Edits at the helical face of a Sel1 repeat protein

Our target is a Sel1 repeat family protein from Spirochaetaceae, and the stretch we work with may be just one domain of it. Sel1 repeats are short helical units that stack side by side. Here is the target sequence: MVDNNKKKTIFNIIPEEGFIKIPKTGSVVVSSGDRVVLVRKANELMNKKDYNGAKRIYLAIEYSAGLIRLGDYYENNGNTLEALKMYKAAKAQAKLENISKKMADVLRVWLKS

The site is a mostly helical face with two characters. One part is greasy: Leu81, Leu84, Leu96, Met103, Leu107, Trp110 and Leu111 of the target, with small Ser100 and Ala104 among them. The other part is positively charged, with target Lys85, Lys88 and Lys91 along one edge.

The binder is a minibinder of 71 residues, and it meets this face with its third and fourth helices. We start from this sequence: MSDEELARLAREVDKLGIKHIIKASNRREKKRAVKILLRALRAAIRTDDDELFDRAAERILELVEFRERQQ

A model of the two together, with the target as the first chain:
Amino acid sequence: MVDNNKKKTIFNIIPEEGFIKIPKTGSVVVSSGDRVVLVRKANELMNKKDYNGAKRIYLAIEYSAGLIRLGDYYENNGNTLEALKMYKAAKAQAKLENISKKMADVLRVWLKS
Amino acid sequence: MSDEELARLAREVDKLGIKHIIKASNRREKKRAVKILLRALRAAIRTDDDELFDRAAERILELVEFRERQQ
Repeated sequence: MVDNNKKKTIFNIIPEEGFIKIPKTGSVVVSSGDRVVLVRKANELMNKKDYNGAKRIYLAIEYSAGLIRLGDYYENNGNTLEALKMYKAAKAQAKLENISKKMADVLRVWLKS
Repeated sequence: MSDEELARLAREVDKLGIKHIIKASNRREKKRAVKILLRALRAAIRTDDDELFDRAAERILELVEFRERQQ
């Protein structure tokens, strides 16, 4: 009975270590007011280019717009695997299908050569 | 998509050795491997299967990166 860190406060679900640490087991339930604060914080981290910090928050609250923005950043910077993970977490079907088609096209060209 | 079909796809993906596929002279074997990986990725997206997604995506990207290094 030591899992008291799941209590209501927003600070119990965001570890202080390394700025922000997100639980592994998926999203956490937060109030709509706490959600707004977290979105604002994550957007600040994006603007400061702290992409890992922003990612942790966007994943914790499942903020699709933020996850798509991160996916676009990773794709444009050649980190296709992380882009795929962000788009999957955002449930961004069109983005996933577009990247999958690009990868399939590269491989089909390879098979013809 | 049944759980049994997904498990079969996962086993097929796990059997694929990317270094073996890259070195294979048999175009049919390469084509089969690519079809398995792309089918597995698509299935993982439809069924929200994180583990299959990661396995298929990592192997696909290994192939893509090898191809780009060649030309």

In the starting model, binder Val34, Leu38, Leu41 and Ile45 line helix 3, while Phe53, Ile60, Leu61, Leu63 and Val64 line helix 4. Binder Asp48 and Asp50 pair with the target's lysines, and binder Lys30, Lys31 and Arg67 lie near the Trp110 end. Nothing here has been made or tested in a laboratory: the structures and the effects on binding are all computed.

The first step is D54E, on helix 4 of the binder. The D54E variant is set against the working design, and its predicted binding to the target is found to be superior. Asp54 has no steady contact with the target. Glu54 rests against target Lys85 and forms a salt bridge with it. The charge is the same but the side chain is longer, and that extra reach probably lets the acid meet the lysine. The substitution is carried forward.

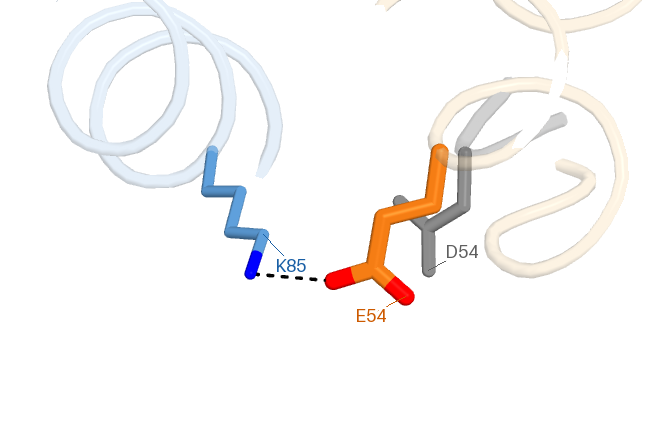
Close-up of D54E, with the old side chain in gray, the new one in orange and target residue Lys85 in blue. In every panel, a dashed line is a polar contact in that particular model; the text counts only contacts that most of the models share.

Next we go to helix 3, where binder Lys30 lies against target Trp110. K30R is evaluated for its effect on binding, and the predicted call is neutral. Arg30 keeps the contact with Trp110. Both side chains are long and positively charged, so it is reasonable that one stands in for the other. The working design keeps Lys30.

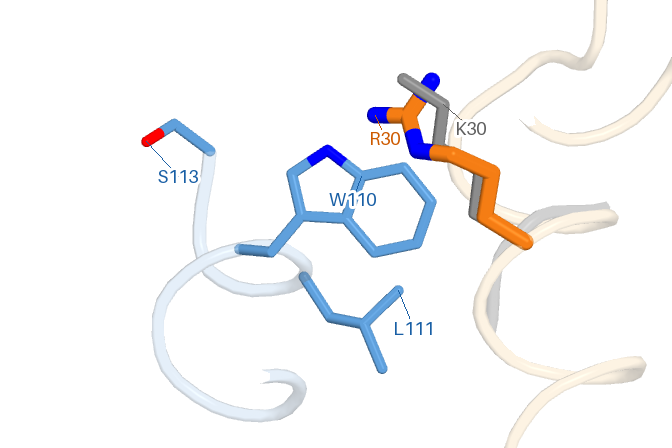
Close-up of K30R, with target residues Trp110, Leu111 and Ser113 drawn.

We stay at that position and look at K30F. Predicted call: reduces binding. Phe30 touches both Trp110 and Leu111 of the target, one more residue than lysine does. But the whole pose shifts, and binder Glu54 leaves target Lys85 for Ile22, while binder Glu58 loses Leu81. Phenylalanine brings bulk and gives up the positive charge, and either could be the problem. Lys30 stays.

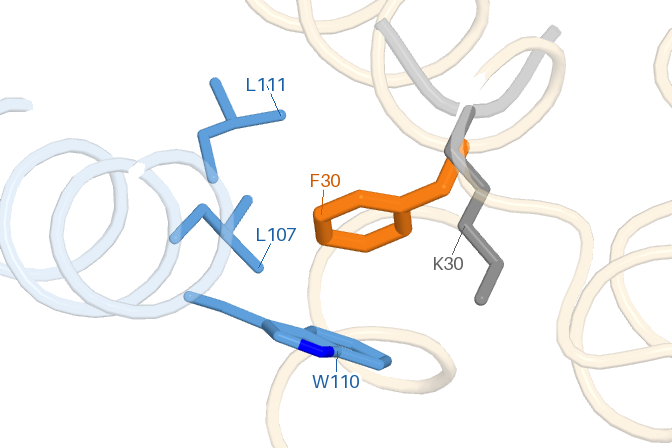
Close-up of K30F, with the old binder laid onto the new pose and target residues Leu107, Trp110 and Leu111 drawn.

One residue along is binder Lys31, which lies against target Leu111. With K31S introduced, the predicted affinity of the binder for the target holds steady. Ser31 is far smaller and uncharged, yet it still touches Leu111. Binder Arg27 loses a hydrogen bond to the backbone of target Lys112, at no visible cost. The inference is that the lysine's length and charge matter little here. The substitution is not carried forward.

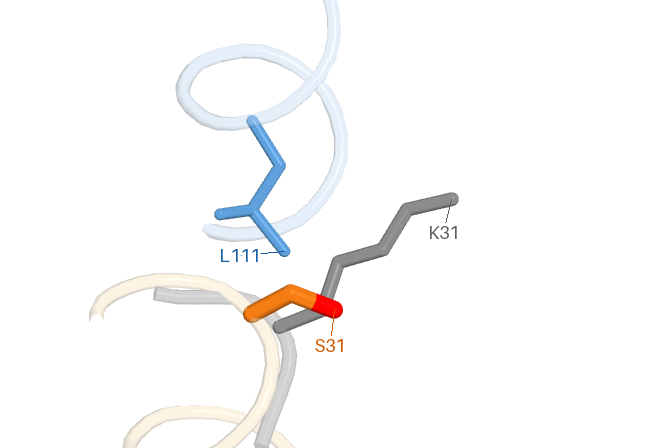
Close-up of K31S, with target residue Leu111 drawn.

On helix 4, binder Leu63 sits against target Trp110. L63Y is predicted to weaken binding, and by a wide margin. Tyr63 holds on to Trp110 and adds Leu107, so its own contacts look healthy. Its neighbor pays: binder Val64 loses both Met103 and Leu107. Tyrosine is larger than leucine and carries a polar hydroxyl, so it may be crowding a greasy spot that has little room. Leu63 remains.

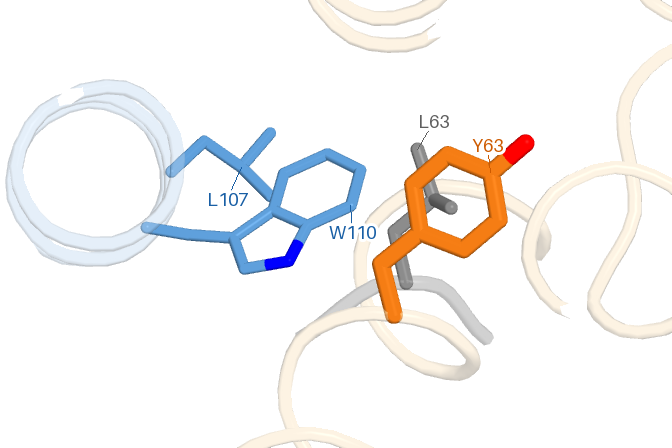
Close-up of L63Y, with target residues Leu107 and Trp110 drawn.

Back to position 30 on helix 3, this time with tryptophan. Binding is evaluated for K30W, which is predicted to hurt it. Trp30 reaches Leu107, Trp110 and Leu111 of the target, more than lysine touches. Again binder Glu54 lets go of Lys85 and binder Glu58 lets go of Leu81. So two large, uncharged aromatics fail where two long, positive side chains do well, which suggests that charge or slimness counts for more here than added greasy contact. The working design is unchanged.

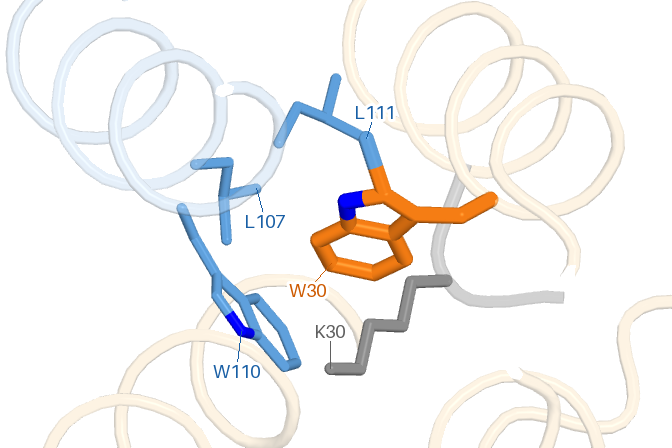
Close-up of K30W, with target residues Leu107, Trp110 and Leu111 drawn.

Further along helix 3 is binder Arg42, which has no steady contact with the target. The R42H variant is set against the working design, and its predicted binding is found to be indistinguishable. His42 makes no steady contact either. A side chain that doesn't meet the target before or after the change has little direct way to alter binding, so the result is unsurprising. Arg42 stays for now.

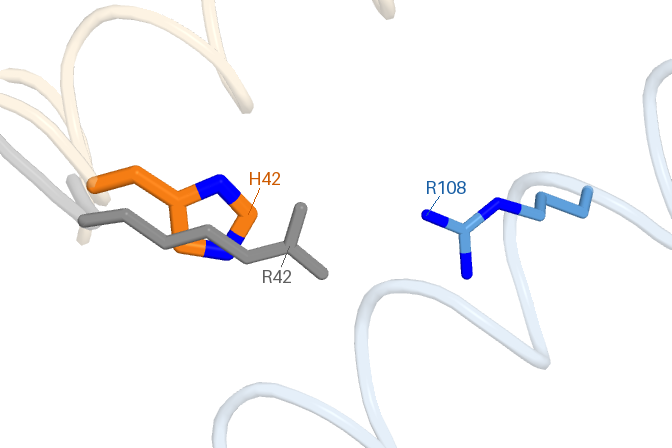
Close-up of R42H, with target residue Arg108 drawn.

The next step joins two substitutions, one on each helix: L38I/F53W. The pair is evaluated for its effect on binding, and the predicted call is unfavorable. Leu38 lies against target Ala104, while Ile38 only grazes Leu107. Phe53 touches Leu84, Lys88 and Leu96. Trp53 keeps the first two but trades Leu96 for Met103. Binder Asp48 also loses its salt bridge with Lys91. Since the two arrive together, we can't say which one does the harm. Neither is carried forward.

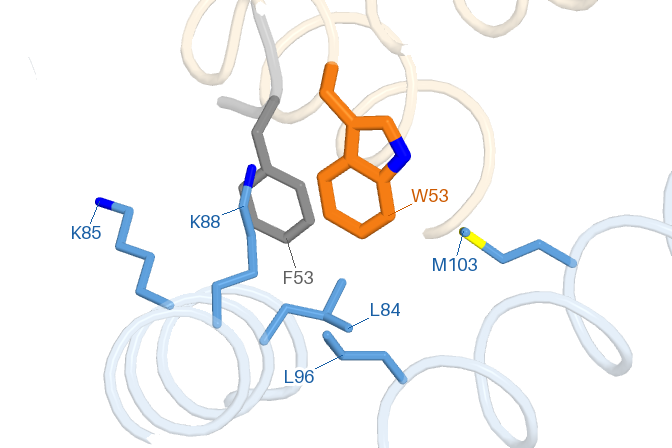
Close-up of F53W from this pair, with target residues Leu84, Lys85, Lys88, Leu96 and Met103 drawn.

Now binder Ile60 on helix 4, which lies against target Met103. We look at I60L. Predicted call: enhances binding, and by a large margin. Leu60 touches the same methionine. Around it, binder Arg27 moves its hydrogen bond from the backbone of Leu111 to that of Val109, and binder Lys31 gains a hydrogen bond to Ser113. The two side chains match in size and greasiness and differ only in branching, so the contacts don't really explain so big a gain. Leu60 joins Glu54 in the working design.

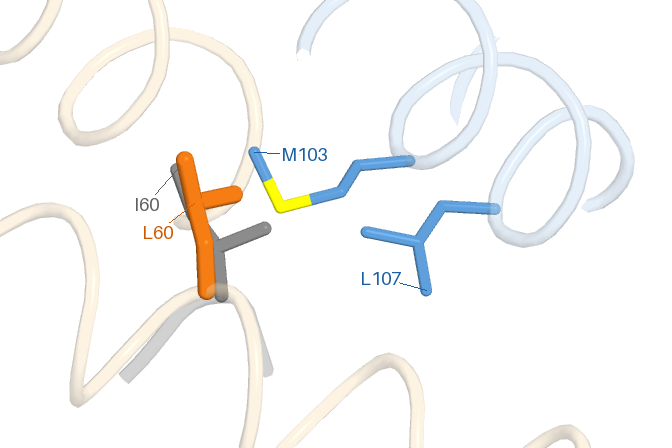
Close-up of I60L, with target residues Met103 and Leu107 drawn.

Nearby on helix 4, binder Glu58 touches target Leu81. With E58M introduced, the predicted affinity holds steady. Met58 keeps the contact with Leu81, and the new hydrogen bond from binder Lys31 to Ser113 disappears. One might expect a greasy side chain to do better beside a leucine, but no gain shows. Perhaps the contact is simply too minor for polarity to matter. Glu58 stays.

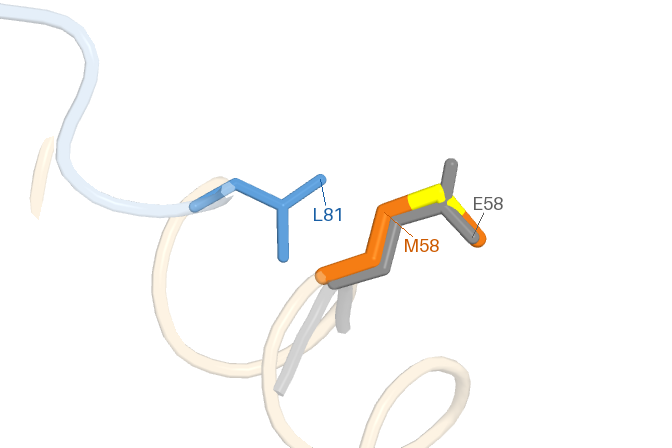
Close-up of E58M, with target residue Leu81 drawn.

We return to position 60 with L60P. It is predicted to weaken binding, again by a wide margin. Pro60 has no steady contact with the target, so the touch on Met103 is gone. Binder Arg27 also loses its hold on Val109. Proline is smaller than leucine, and it disrupts the regular backbone bonding inside a helix, so the likely damage goes beyond one side chain. Leu60 is kept.

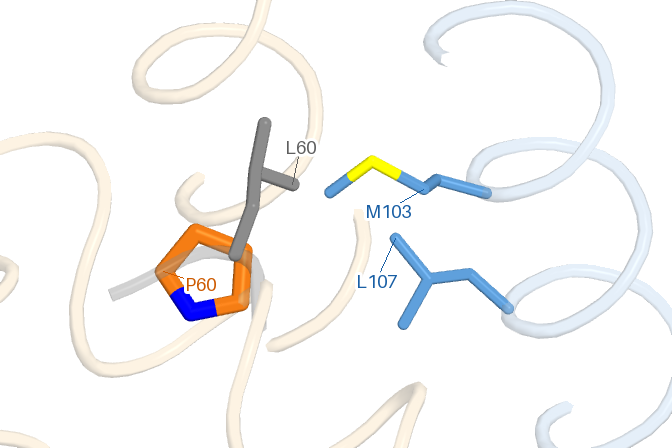
Close-up of L60P, with target residues Met103 and Leu107 drawn.

Proline comes up on helix 3 as well, at position 38. Binding is evaluated for L38P, which is predicted to hurt it. In the working design, Leu38 only grazes Ala104 and Leu111 of the target. Pro38 actually sits more firmly against Ala104, yet the prediction goes down. A strained helix is the likeliest reason, since the contact itself is not lost. Leu38 remains.

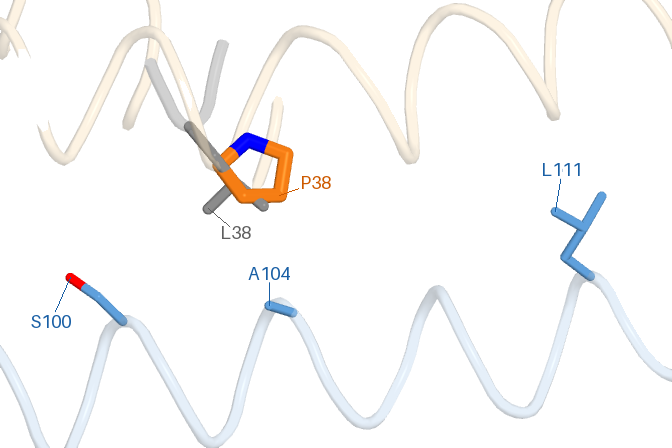
Close-up of L38P, with target residues Ser100, Ala104 and Leu111 drawn.

Toward the end of helix 4, binder Arg67 touches Leu107, Val109 and Trp110 of the target. The R67I variant is set against the working design, and its predicted binding is found to be indistinguishable. Ile67 keeps Trp110 and picks up Val106. Meanwhile binder Arg27 loses its bond at Val109 and binder Lys31 loses Ser113. Those polar contacts go without a penalty, so they probably add little. Arg67 stays.

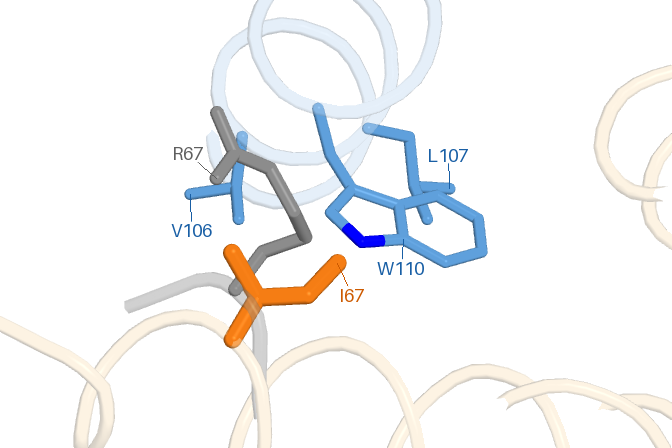
Close-up of R67I, with the old binder laid onto the new pose and target residues Val106, Leu107 and Trp110 drawn.

Another pair follows, both on helix 3: L38F/R42Y. It is evaluated for its effect on binding, and the predicted call is favorable. Phe38 settles against Ser100, Met103 and Ala104 of the target, where Leu38 made only glancing contact. Tyr42, like Arg42, has no steady contact. The larger greasy ring at position 38 is the plausible source of the gain, but the two were never separated, so Tyr42 may contribute. Both are carried forward.

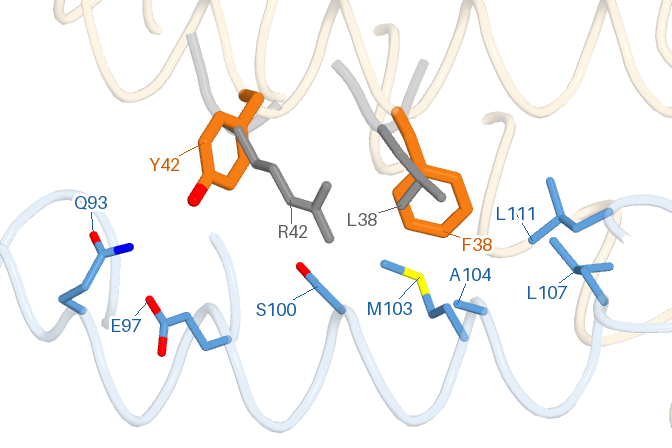
Close-up of L38F/R42Y, with target residues Gln93, Glu97, Ser100, Met103, Ala104, Leu107 and Leu111 drawn.

Binder Glu58 gets another look, as E58Q. Predicted call: does nothing to binding. Gln58 keeps the contact with target Leu81. The side chain is about the same size and loses only its charge, which suggests that the charge does no work against a leucine. Glu58 stays in the working design.

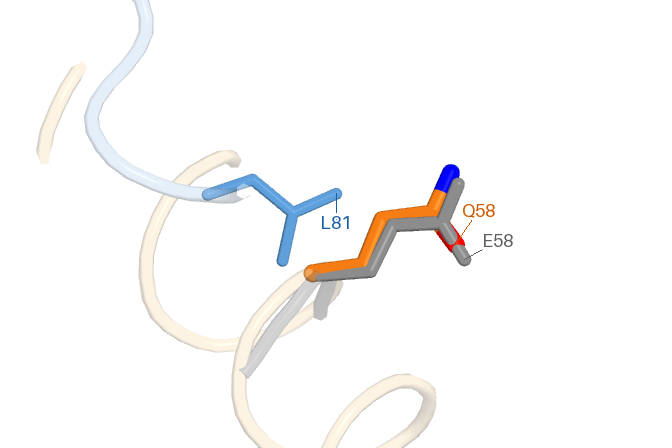
Close-up of E58Q, with target residue Leu81 drawn.

Position 67 returns too, with R67K. With this substitution introduced, the predicted affinity holds steady. Lys67 touches Val106, Val109 and Trp110 of the target, where Arg67 touches Val106, Leu107 and Trp110. Binder Phe66 loses Trp110 and binder Glu68 loses Val106, with no apparent cost. Arginine, lysine and isoleucine all serve here, so neither charge nor exact shape seems critical. Arg67 is retained.

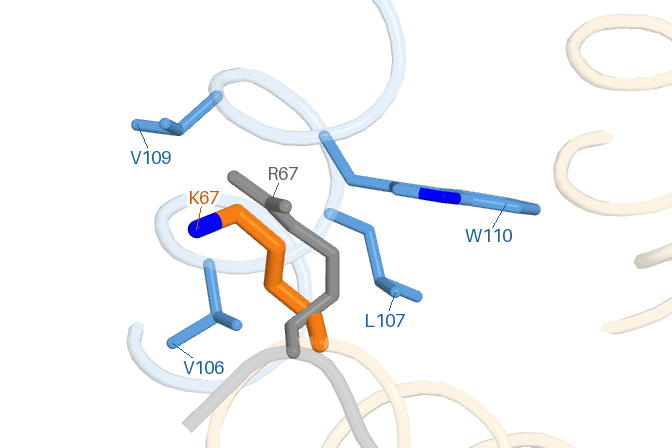
Close-up of R67K, with target residues Val106, Leu107, Val109 and Trp110 drawn.

Then binder Leu63 again, now as L63P. It is predicted to weaken binding severely. Pro63 still touches Leu107 and Trp110 of the target, just as leucine does. Around it, though, binder Val34 and Arg67 lose Leu107, and binder Phe66 loses Trp110. As at the other positions, proline probably disturbs the helix that holds these neighbors in place. Leu63 stays.

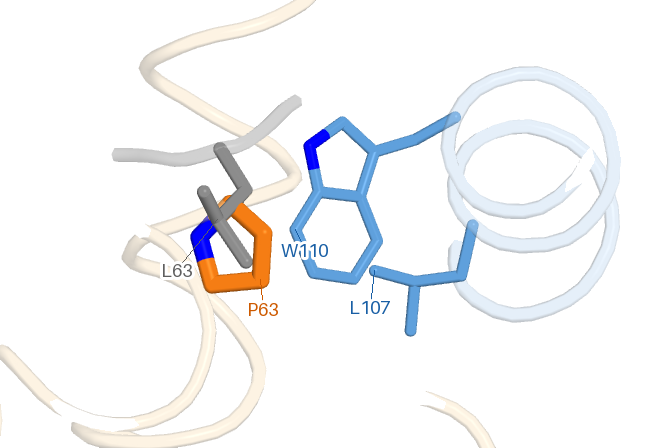
Close-up of L63P, with target residues Leu107 and Trp110 drawn.

That completes the steps. The best design overall is the one carrying D54E, I60L, L38F and R42Y, and its binding is predicted to be far better than that of the starting design. Its sequence is: MSDEELARLAREVDKLGIKHIIKASNRREKKRAVKILFRALYAAIRTDDDELFERAAERLLELVEFRERQQ

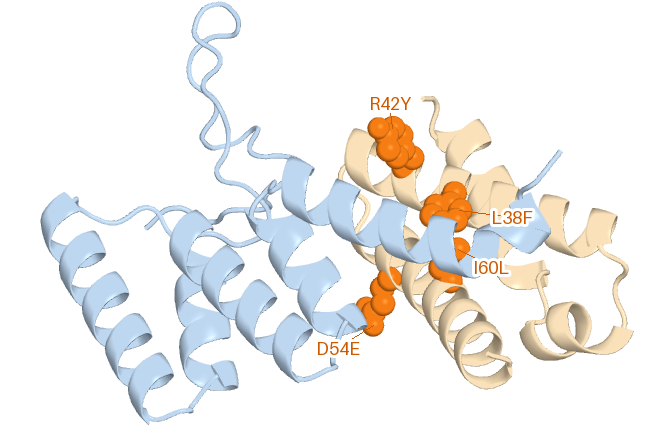
The whole final complex, with the target in pale blue, the binder in pale orange, and the side chains that differ from the start as orange spheres.

So what does this target want from a binder? The predictions favor two helices with a greasy core. On helix 4, position 60 wants leucine against Met103, with isoleucine well behind and proline worse still. Position 63 wants leucine near Leu107 and Trp110, since both tyrosine and proline are costly there. On helix 3, position 38 seems to favor phenylalanine over Ser100, Met103 and Ala104, though that gain came together with Tyr42. Position 53 holds phenylalanine, and its one replacement, tryptophan, was tried only alongside another change, so the preference stays open.

At the charged edge, the predictions favor an acid long enough to reach Lys85, which means glutamate at position 54. Asp48 and Asp50 pair with Lys88 in the final model, but neither was varied. Beside Trp110, position 30 favors a long positive side chain, lysine or arginine, over a bulky aromatic.

Positions 31, 58 and 67 are tolerant of the changes tried, which leaves them free for other needs. What to avoid is proline within either helix, and extra bulk chosen just because it touches more of the target. Several substitutions here gain or keep contacts and are still predicted to bind worse, so look at what the neighbors lose as well.